User: What is the target, and where does the binder sit on it?

Expert: It is the protein component of ribonuclease P from Clostridia, part of the enzyme that trims precursor tRNA. The site spans neighbouring strands and their flanking helices and loops. All structures here are computed, and every verdict on binding is a prediction from a modelled interface, not a measurement.

User: Here is the target: MRINTLKRNKEFRYVYGRGNSLTTRNLVLVFLKRKSGGLRPGFSISKKIGGAVERNRLRRQLKAAYQEILKKYTVGNYHIIFIARQPIREAKFETMLRDMKTLMKKSGILGQKIPQGNKD

And the starting nanobody: DVQLQESGGGLVQAGGSLRLSCAASGSPLSDYVVGWWRQAPGKEREFVARILIPDLIALADSVKGRFTISIDSAENTLALQMNRLKPEDTAVYYCFASSTSQYWGQGTQVTVSS

In silico complex, binder last:
Amino acid sequence: MRINTLKRNKEFRYVYGRGNSLTTRNLVLVFLKRKSGGLRPGFSISKKIGGAVERNRLRRQLKAAYQEILKKYTVGNYHIIFIARQPIREAKFETMLRDMKTLMKKSGILGQKIPQGNKD
Amino acid sequence: DVQLQESGGGLVQAGGSLRLSCAASGSPLSDYVVGWWRQAPGKEREFVARILIPDLIALADSVKGRFTISIDSAENTLALQMNRLKPEDTAVYYCFASSTSQYWGQGTQVTVSS
């Protein structure tokens, strides 16, 4: 499934200038509540984190963690940006997922847990 | 937890400069997103500047080119250099730091006279 990301620099700057922020060791989350339109994420990985190959790997991992969380929870209407912090270079996927989930829960983005289909 | 204490506020003439400082204790500022918000009388608190990560700084449009935000890691202090001040910059300025919780200083008054 394709993620409906933030696309324009203007959209990123608007969130950076108006959103609230929370951080863990590996990630910063900036989040801005919207009236409608569902959840739209951006992923920001500085060139200081690593070369293009490393940044593309991290971006793919962050998108995968995001998609796993969305499978399990309803979400509010937000524009959000995940910003990689330097320690993420050494983080395992499960740590990225845990950090992202903590940030999304603490920000109020995650709603009710979606039933996972206990099929009898 | 982190405790934050602002200083450096005061009265300054329009066009002048002022440097605010925010001393942090309890934790290093590098563990947080840090920044400055301000509140004029009768208005909502508004964003001024923040450091999201060392190489990503966000400034409100109204202060771009005039204000500079920085951290002194050795002193564990956050600074806001304010140049070409305008009467519209008059407000209480608050230092903030966020992790999974948010922490605020008590504020320092800046008054810009015309």

How do they meet?

Expert: With each chain numbered sequentially, the binder's CDR2 rests Leu52, Ile53, Leu56 and Ala58 on a patch formed by target Tyr16, Val30 and Ile83. Binder Arg50 hydrogen-bonds to the backbone of target Tyr16 and Gly19, while Asp55 reaches target Ser46 and Lys48. CDR3 runs along the target strand carrying Ser21 and Thr23. This is the initial working design, against which substitutions are compared.

User: What does Arg50Lys/Ile53Trp do in CDR2?

Expert: It is predicted to diminish binding. Lys50 keeps arginine's backbone hydrogen bonds, but bulky Trp53 leaves target Ile83 for Arg85 and Gln86. Binder Leu56 also loses Ile83, and Asp55 trades its bond to target Ser46 for a salt bridge with Lys48. Poorer coverage of hydrophobic Ile83 may be the cost.

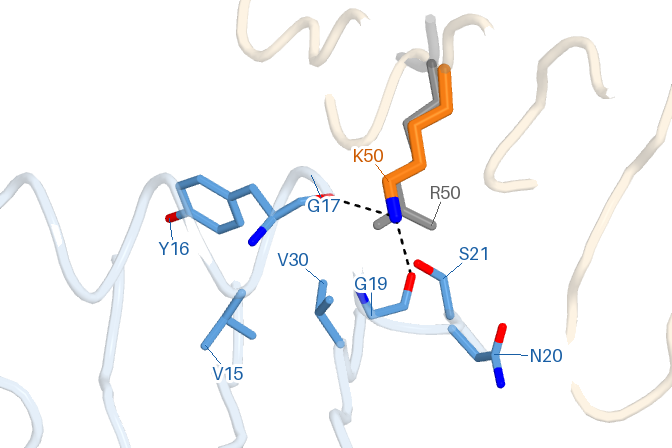
Arg50Lys near target Tyr16 and Gly19, with the old side chain gray, the new one orange and target residues blue. Each close-up shows one of several predicted models, with close polar atoms joined by dashes; the text goes by what most predictions agree on, which may be fewer bonds.

User: And Arg50Gln/Leu52Lys?

Expert: Predicted affinity falls sharply, and no reliable pose emerges. Leu52 normally nestles against target Tyr16, Val30 and Ile83, where a lysine's charge would plausibly be hard to bury. Glutamine's share in the loss is unknown.

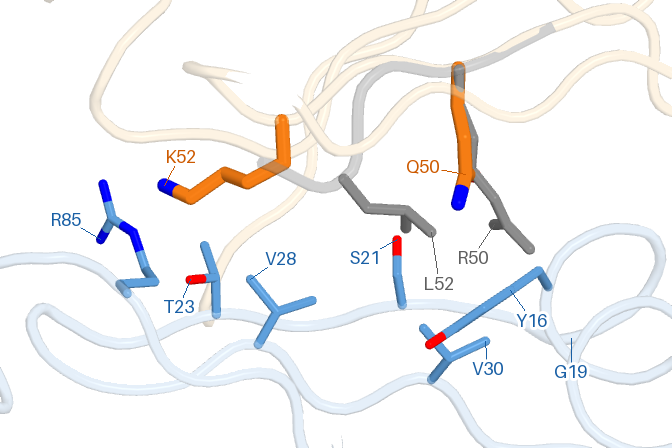
Arg50Gln/Leu52Lys laid onto the earlier pose, near target Tyr16, Gly19 and Val30.

User: What about Ser98Gly/Thr100Arg in CDR3?

Expert: The modelled interaction gets much weaker. Ser98 hydrogen-bonds to both the backbone and side chain of target Ser21, whereas glycine only grazes Thr23. Arg100 still lies against target Lys106, bringing positive charges together. Lost bonds, added flexibility and repulsion could all contribute.

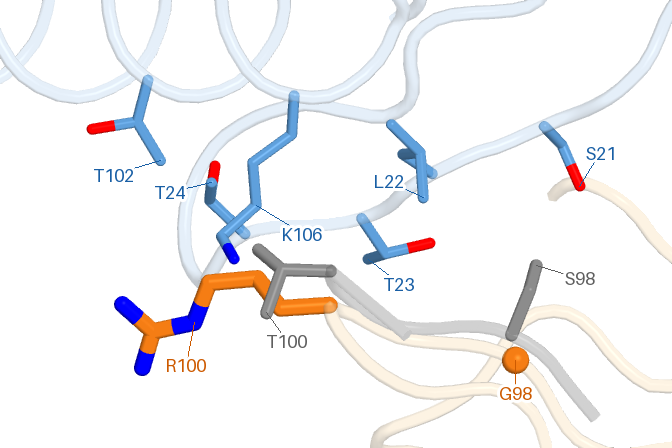
Ser98Gly/Thr100Arg beside target Ser21, Thr23 and Lys106.

User: How does Ser99Asn/Thr100Asp fare?

Expert: It is a large predicted loss, with no dependable pose. Ser99 pairs backbone to backbone with target Thr23, and Thr100 touches target Lys106. Aspartate might seem to suit that lysine, but asparagine and aspartate both tend to disfavor extended strands, which may upset the pairing.

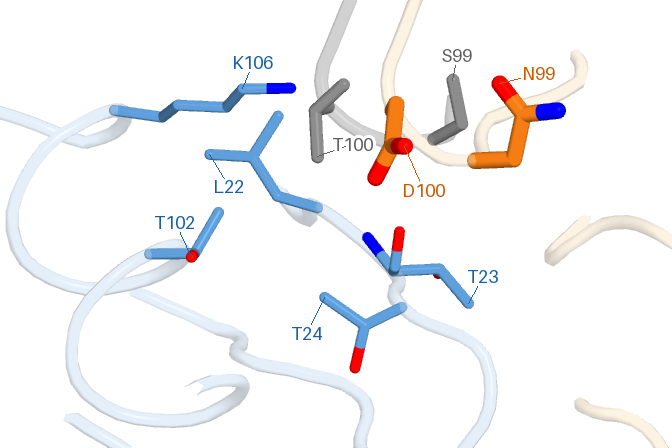
Ser99Asn/Thr100Asp near target Thr23 and Lys106.

User: What happens with Leu52Glu/Ser99Glu?

Expert: This is expected to be a far weaker binder, and its placement is uncertain. Glu52 would put a charge on the hydrophobic patch, while Glu99 alters the residue paired with target Thr23. Although the target is rich in basic residues, adding acids here apparently does not help.

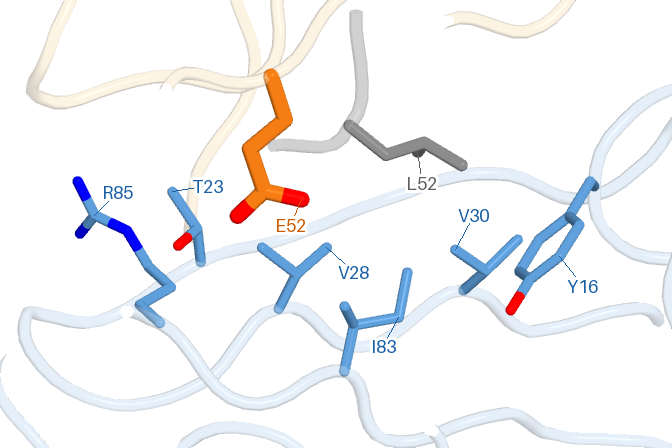
Leu52Glu laid onto the earlier pose, among target Tyr16, Val30 and Ile83.

User: And the conservative Leu52Val/Leu56Val?

Expert: Predicted affinity drops steeply, without a trustworthy pose. Both leucines touch target Tyr16 and Ile83. Valine is hydrophobic too, but it is shorter and branches next to the backbone, so it may fail to fill the same space.

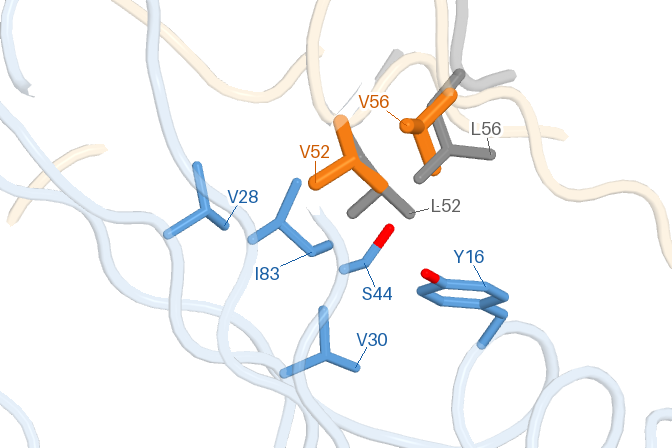
Leu52Val/Leu56Val near target Tyr16, Val30 and Ile83.

User: What comes of Arg50Lys/Leu52Asn?

Expert: The pair is predicted to diminish binding greatly, leaving the pose unresolved. Lys50 preserved its hydrogen bonds in the first trial, so suspicion falls on Asn52, a polar amide replacing leucine against target Val30 and Ile83. That remains an inference.

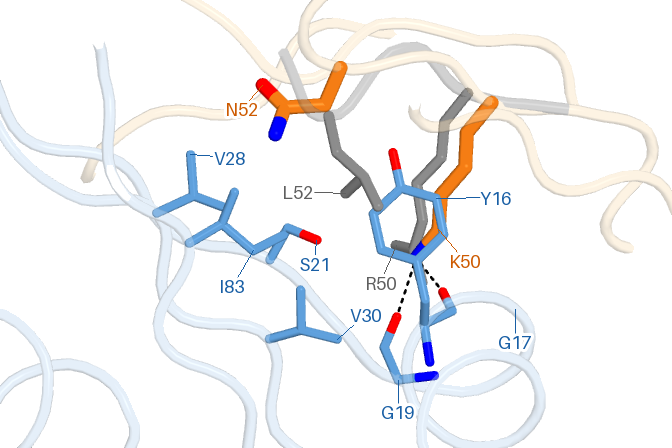
Arg50Lys/Leu52Asn near target Tyr16, Gly19, Val30 and Ile83.

User: How about Asp55Asn/Leu56Ser?

Expert: The modelled interaction weakens markedly. The binder adopts another pose, in which neither new residue holds a consistent contact. Asparagine removes the negative charge beside target Lys48, and serine removes the nonpolar bulk covering Tyr16 and Ile83; either could loosen CDR2.

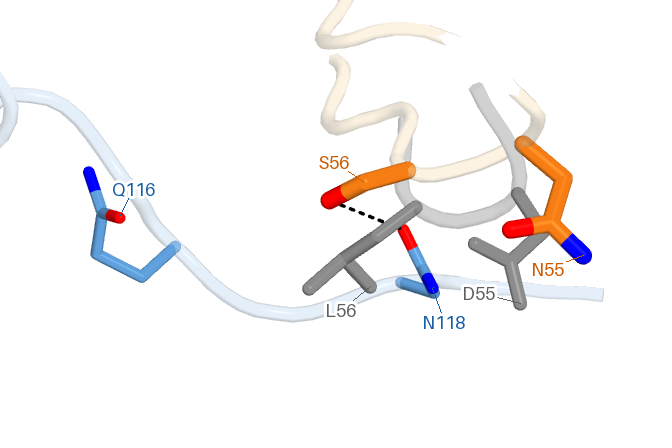
Asp55Asn/Leu56Ser near target Gln116 and Asn118, with the old binder laid onto the new pose.

User: What does Leu56Arg/Ala58Ser do?

Expert: It is predicted to boost binding. Arg56 gives up target Ile83 but still lies against Tyr16, whose ring suits arginine's long chain and flat tip. Ser58 replaces alanine's simple contact with a hydrogen bond to that tyrosine's backbone. Elsewhere, binder Thr100 gains backbone pairing with target Thr23, and binder Val33 loses touch with Ser21. Neither substitution can claim sole credit, and both enter the working design.

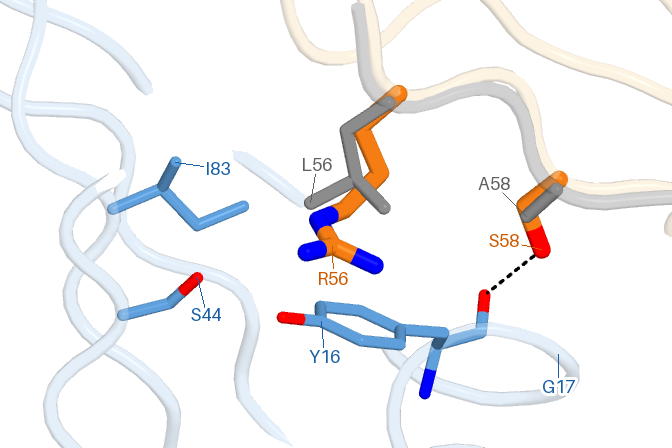
Leu56Arg/Ala58Ser near target Tyr16, Ser44 and Ile83.

User: From there, what about Asp55Trp/Arg56Thr?

Expert: Predicted affinity falls a long way. Trp55 still hydrogen-bonds to target Ser46 and leans on Lys48, though without a complementary charge. The short Thr56 makes no lasting contact, so uncovering target Tyr16 is a plausible part of the cost.

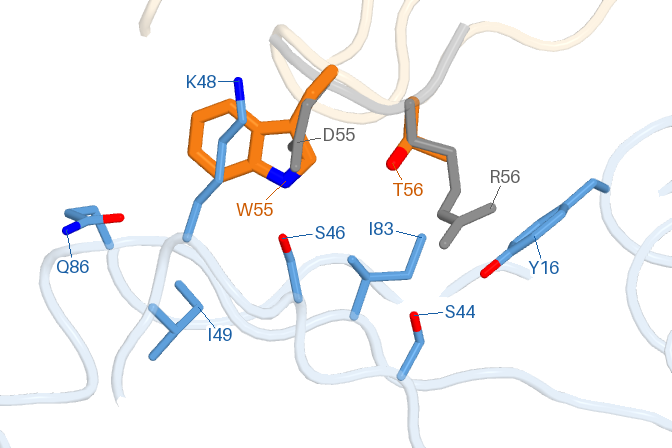
Asp55Trp/Arg56Thr near target Tyr16, Ser46 and Lys48.

User: And Asp55Ser/Ser98Ala?

Expert: A much weaker binder is expected, with no well-defined pose. Alanine lacks the hydroxyl that Ser98 offers target Ser21, and Ser55 is shorter than the aspartate by target Ser46 and Lys48, and uncharged. Polar anchors in both loops change together, so their effects cannot be separated.

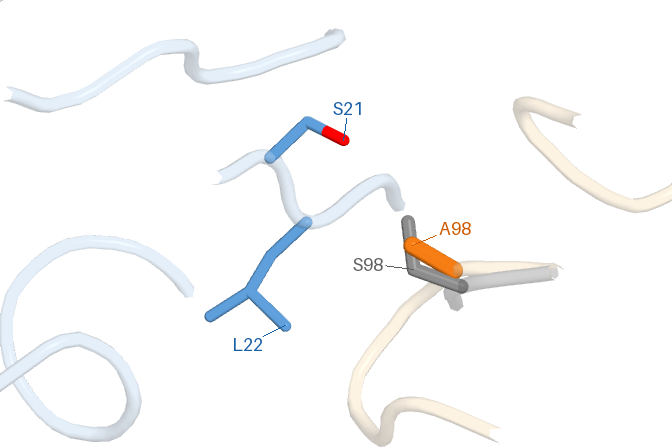
Ser98Ala laid onto the earlier pose, beside target Ser21 and Leu22.

User: What happens with Arg50Ser/Ser58Pro?

Expert: The modelled interaction gets much stronger. Surprisingly, Ser50 keeps no stable target contact, and Pro58 gives up serine's hydrogen bond, resting against target Tyr16 instead. Binder Arg56 gains a hydrogen bond to target Ser44, while Ser98 picks up target Leu22 and loses its bond to the Ser21 side chain.

Proline's ring suits an aromatic neighbour and may stiffen the binder, and removing Arg50 may ease crowding or repulsion from a basic target. The contributions are not isolated, and both substitutions join the working design.

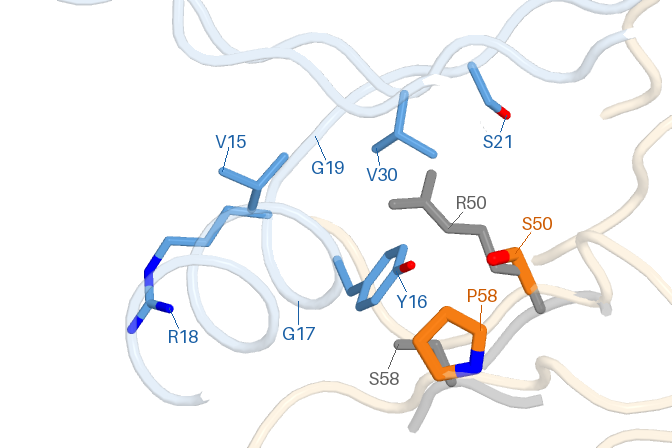
Arg50Ser/Ser58Pro near target Tyr16, Gly17 and Gly19.

User: How does Leu52Ile/Pro58Leu compare with that?

Expert: It brings a large predicted loss and no credible pose. Isoleucine branches differently from the leucine fitted among target Tyr16, Val30 and Ile83, and Leu58 replaces a compact ring on Tyr16 with a longer, flexible chain. Both remain hydrophobic, which suggests that shape matters.

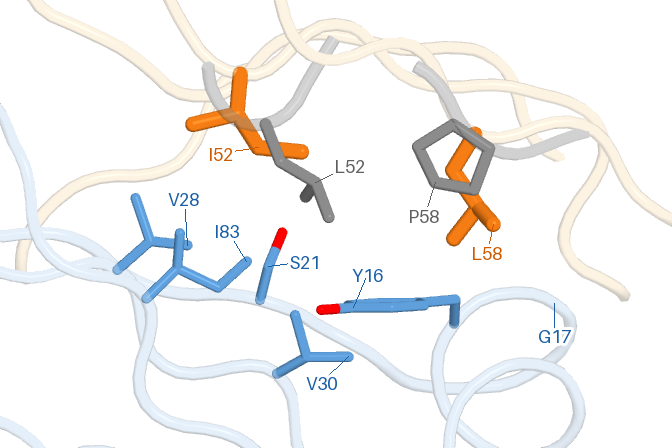
Leu52Ile/Pro58Leu laid onto the earlier pose, near target Tyr16, Val30 and Ile83.

User: And Arg56Asn/Pro58Leu?

Expert: Predicted affinity plunges, and the binder cannot be placed with confidence. Arg56 lies on target Tyr16 and hydrogen-bonds to it and to Ser44, a span probably beyond asparagine. Leu58 appears in this loss and the previous one, but never alone.

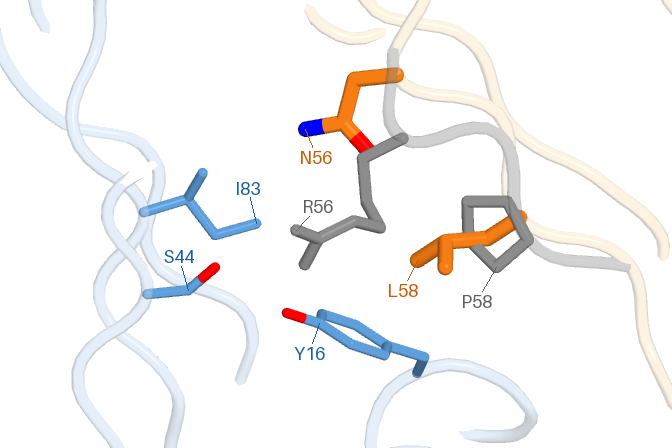
Arg56Asn/Pro58Leu laid onto the earlier pose, near target Tyr16, Ser44 and Ile83.

User: What does Ile53Ala/Asp55Trp do?

Expert: It is predicted to diminish binding severely, with no convincing pose. Alanine removes most of the side chain covering target Ile83, while tryptophan puts a large neutral ring where aspartate meets target Ser46 and Lys48. Either might spoil the fit.

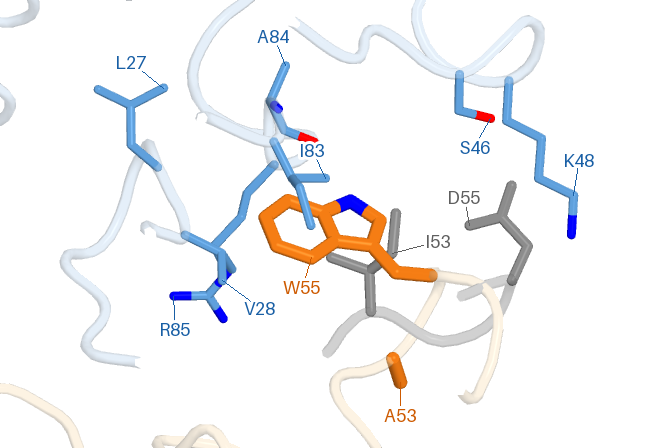
Ile53Ala/Asp55Trp laid onto the earlier pose, near target Ser46, Lys48 and Ile83.

User: What about Ile53Lys/Arg56Met?

Expert: This variant is expected to be a much weaker binder. It docks differently, with Lys53 finding no regular partner and Met56 just brushing target Gln116. Lysine is a poor match for target Ile83, and methionine, though long, cannot reproduce arginine's hydrogen bonds, which may explain the shift.

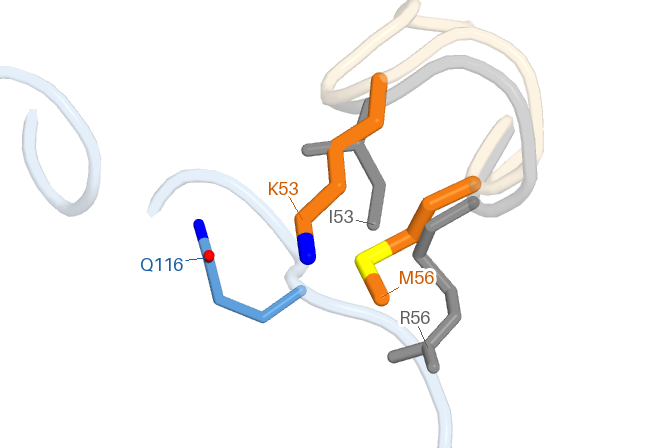
Ile53Lys/Arg56Met near target Gln116, with the old binder laid onto the new pose.

User: And Ile53Asp/Asp55Tyr?

Expert: The modelled interaction becomes far weaker. Asp53 scarcely reaches target Ile83, and Tyr55 lies against target Ser46 and Lys48 without the former hydrogen bond. Moving the acid apparently takes it from a polar neighbourhood that suits it to a nonpolar one that does not.

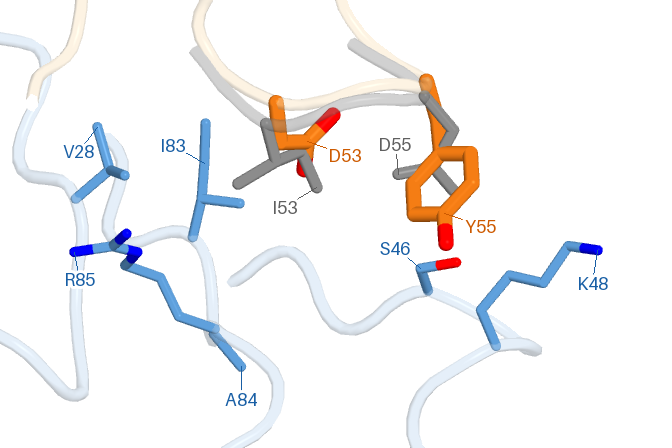
Ile53Asp/Asp55Tyr near target Ser46, Lys48 and Ile83.

User: Which design comes out best overall?

Expert: The one carrying Arg50Ser/Leu56Arg/Ala58Pro relative to the start. Its predicted binding is far stronger, and its interface is modelled with confidence.

Its sequence is: DVQLQESGGGLVQAGGSLRLSCAASGSPLSDYVVGWWRQAPGKEREFVASILIPDRIPLADSVKGRFTISIDSAENTLALQMNRLKPEDTAVYYCFASSTSQYWGQGTQVTVSS

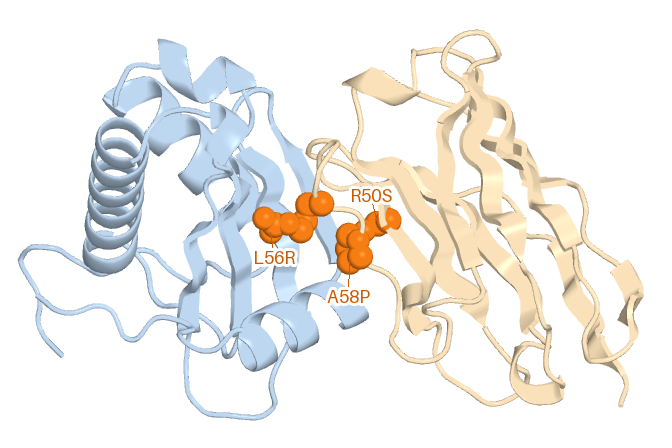
The final complex, with the target pale blue, the binder pale orange and side chains that differ from the start as orange spheres.

User: So what does this target want from a binder?

Expert: The predictions favor a close hydrophobic fit over target Tyr16, Val30 and Ile83, supplied by binder Leu52 and Ile53. Around it, they favor Arg56 lying on target Tyr16 and bonding to Ser44, a compact Pro58 against the same tyrosine, and an acidic Asp55 by target Ser46 and Lys48. Binder position 50 can be small and needs no direct contact.

In CDR3, they favor small polar residues: Ser98 bonding to the backbone of target Ser21, helped by Gln102, and Ser99 and Thr100 pairing with target Thr23. Binder Val33 adds contact with target Thr23 and Val28, while framework Trp37 and Phe47 cover the target from Gly17 to Asn20.

The predictions disfavor charged, polar or reshaped side chains at binder positions 52 and 53, losing the acid at 55, short side chains or methionine at 56, and glycine or added charges in the CDR3 stretch that meets the target. Because substitutions come in pairs throughout, these preferences for individual positions remain inferences.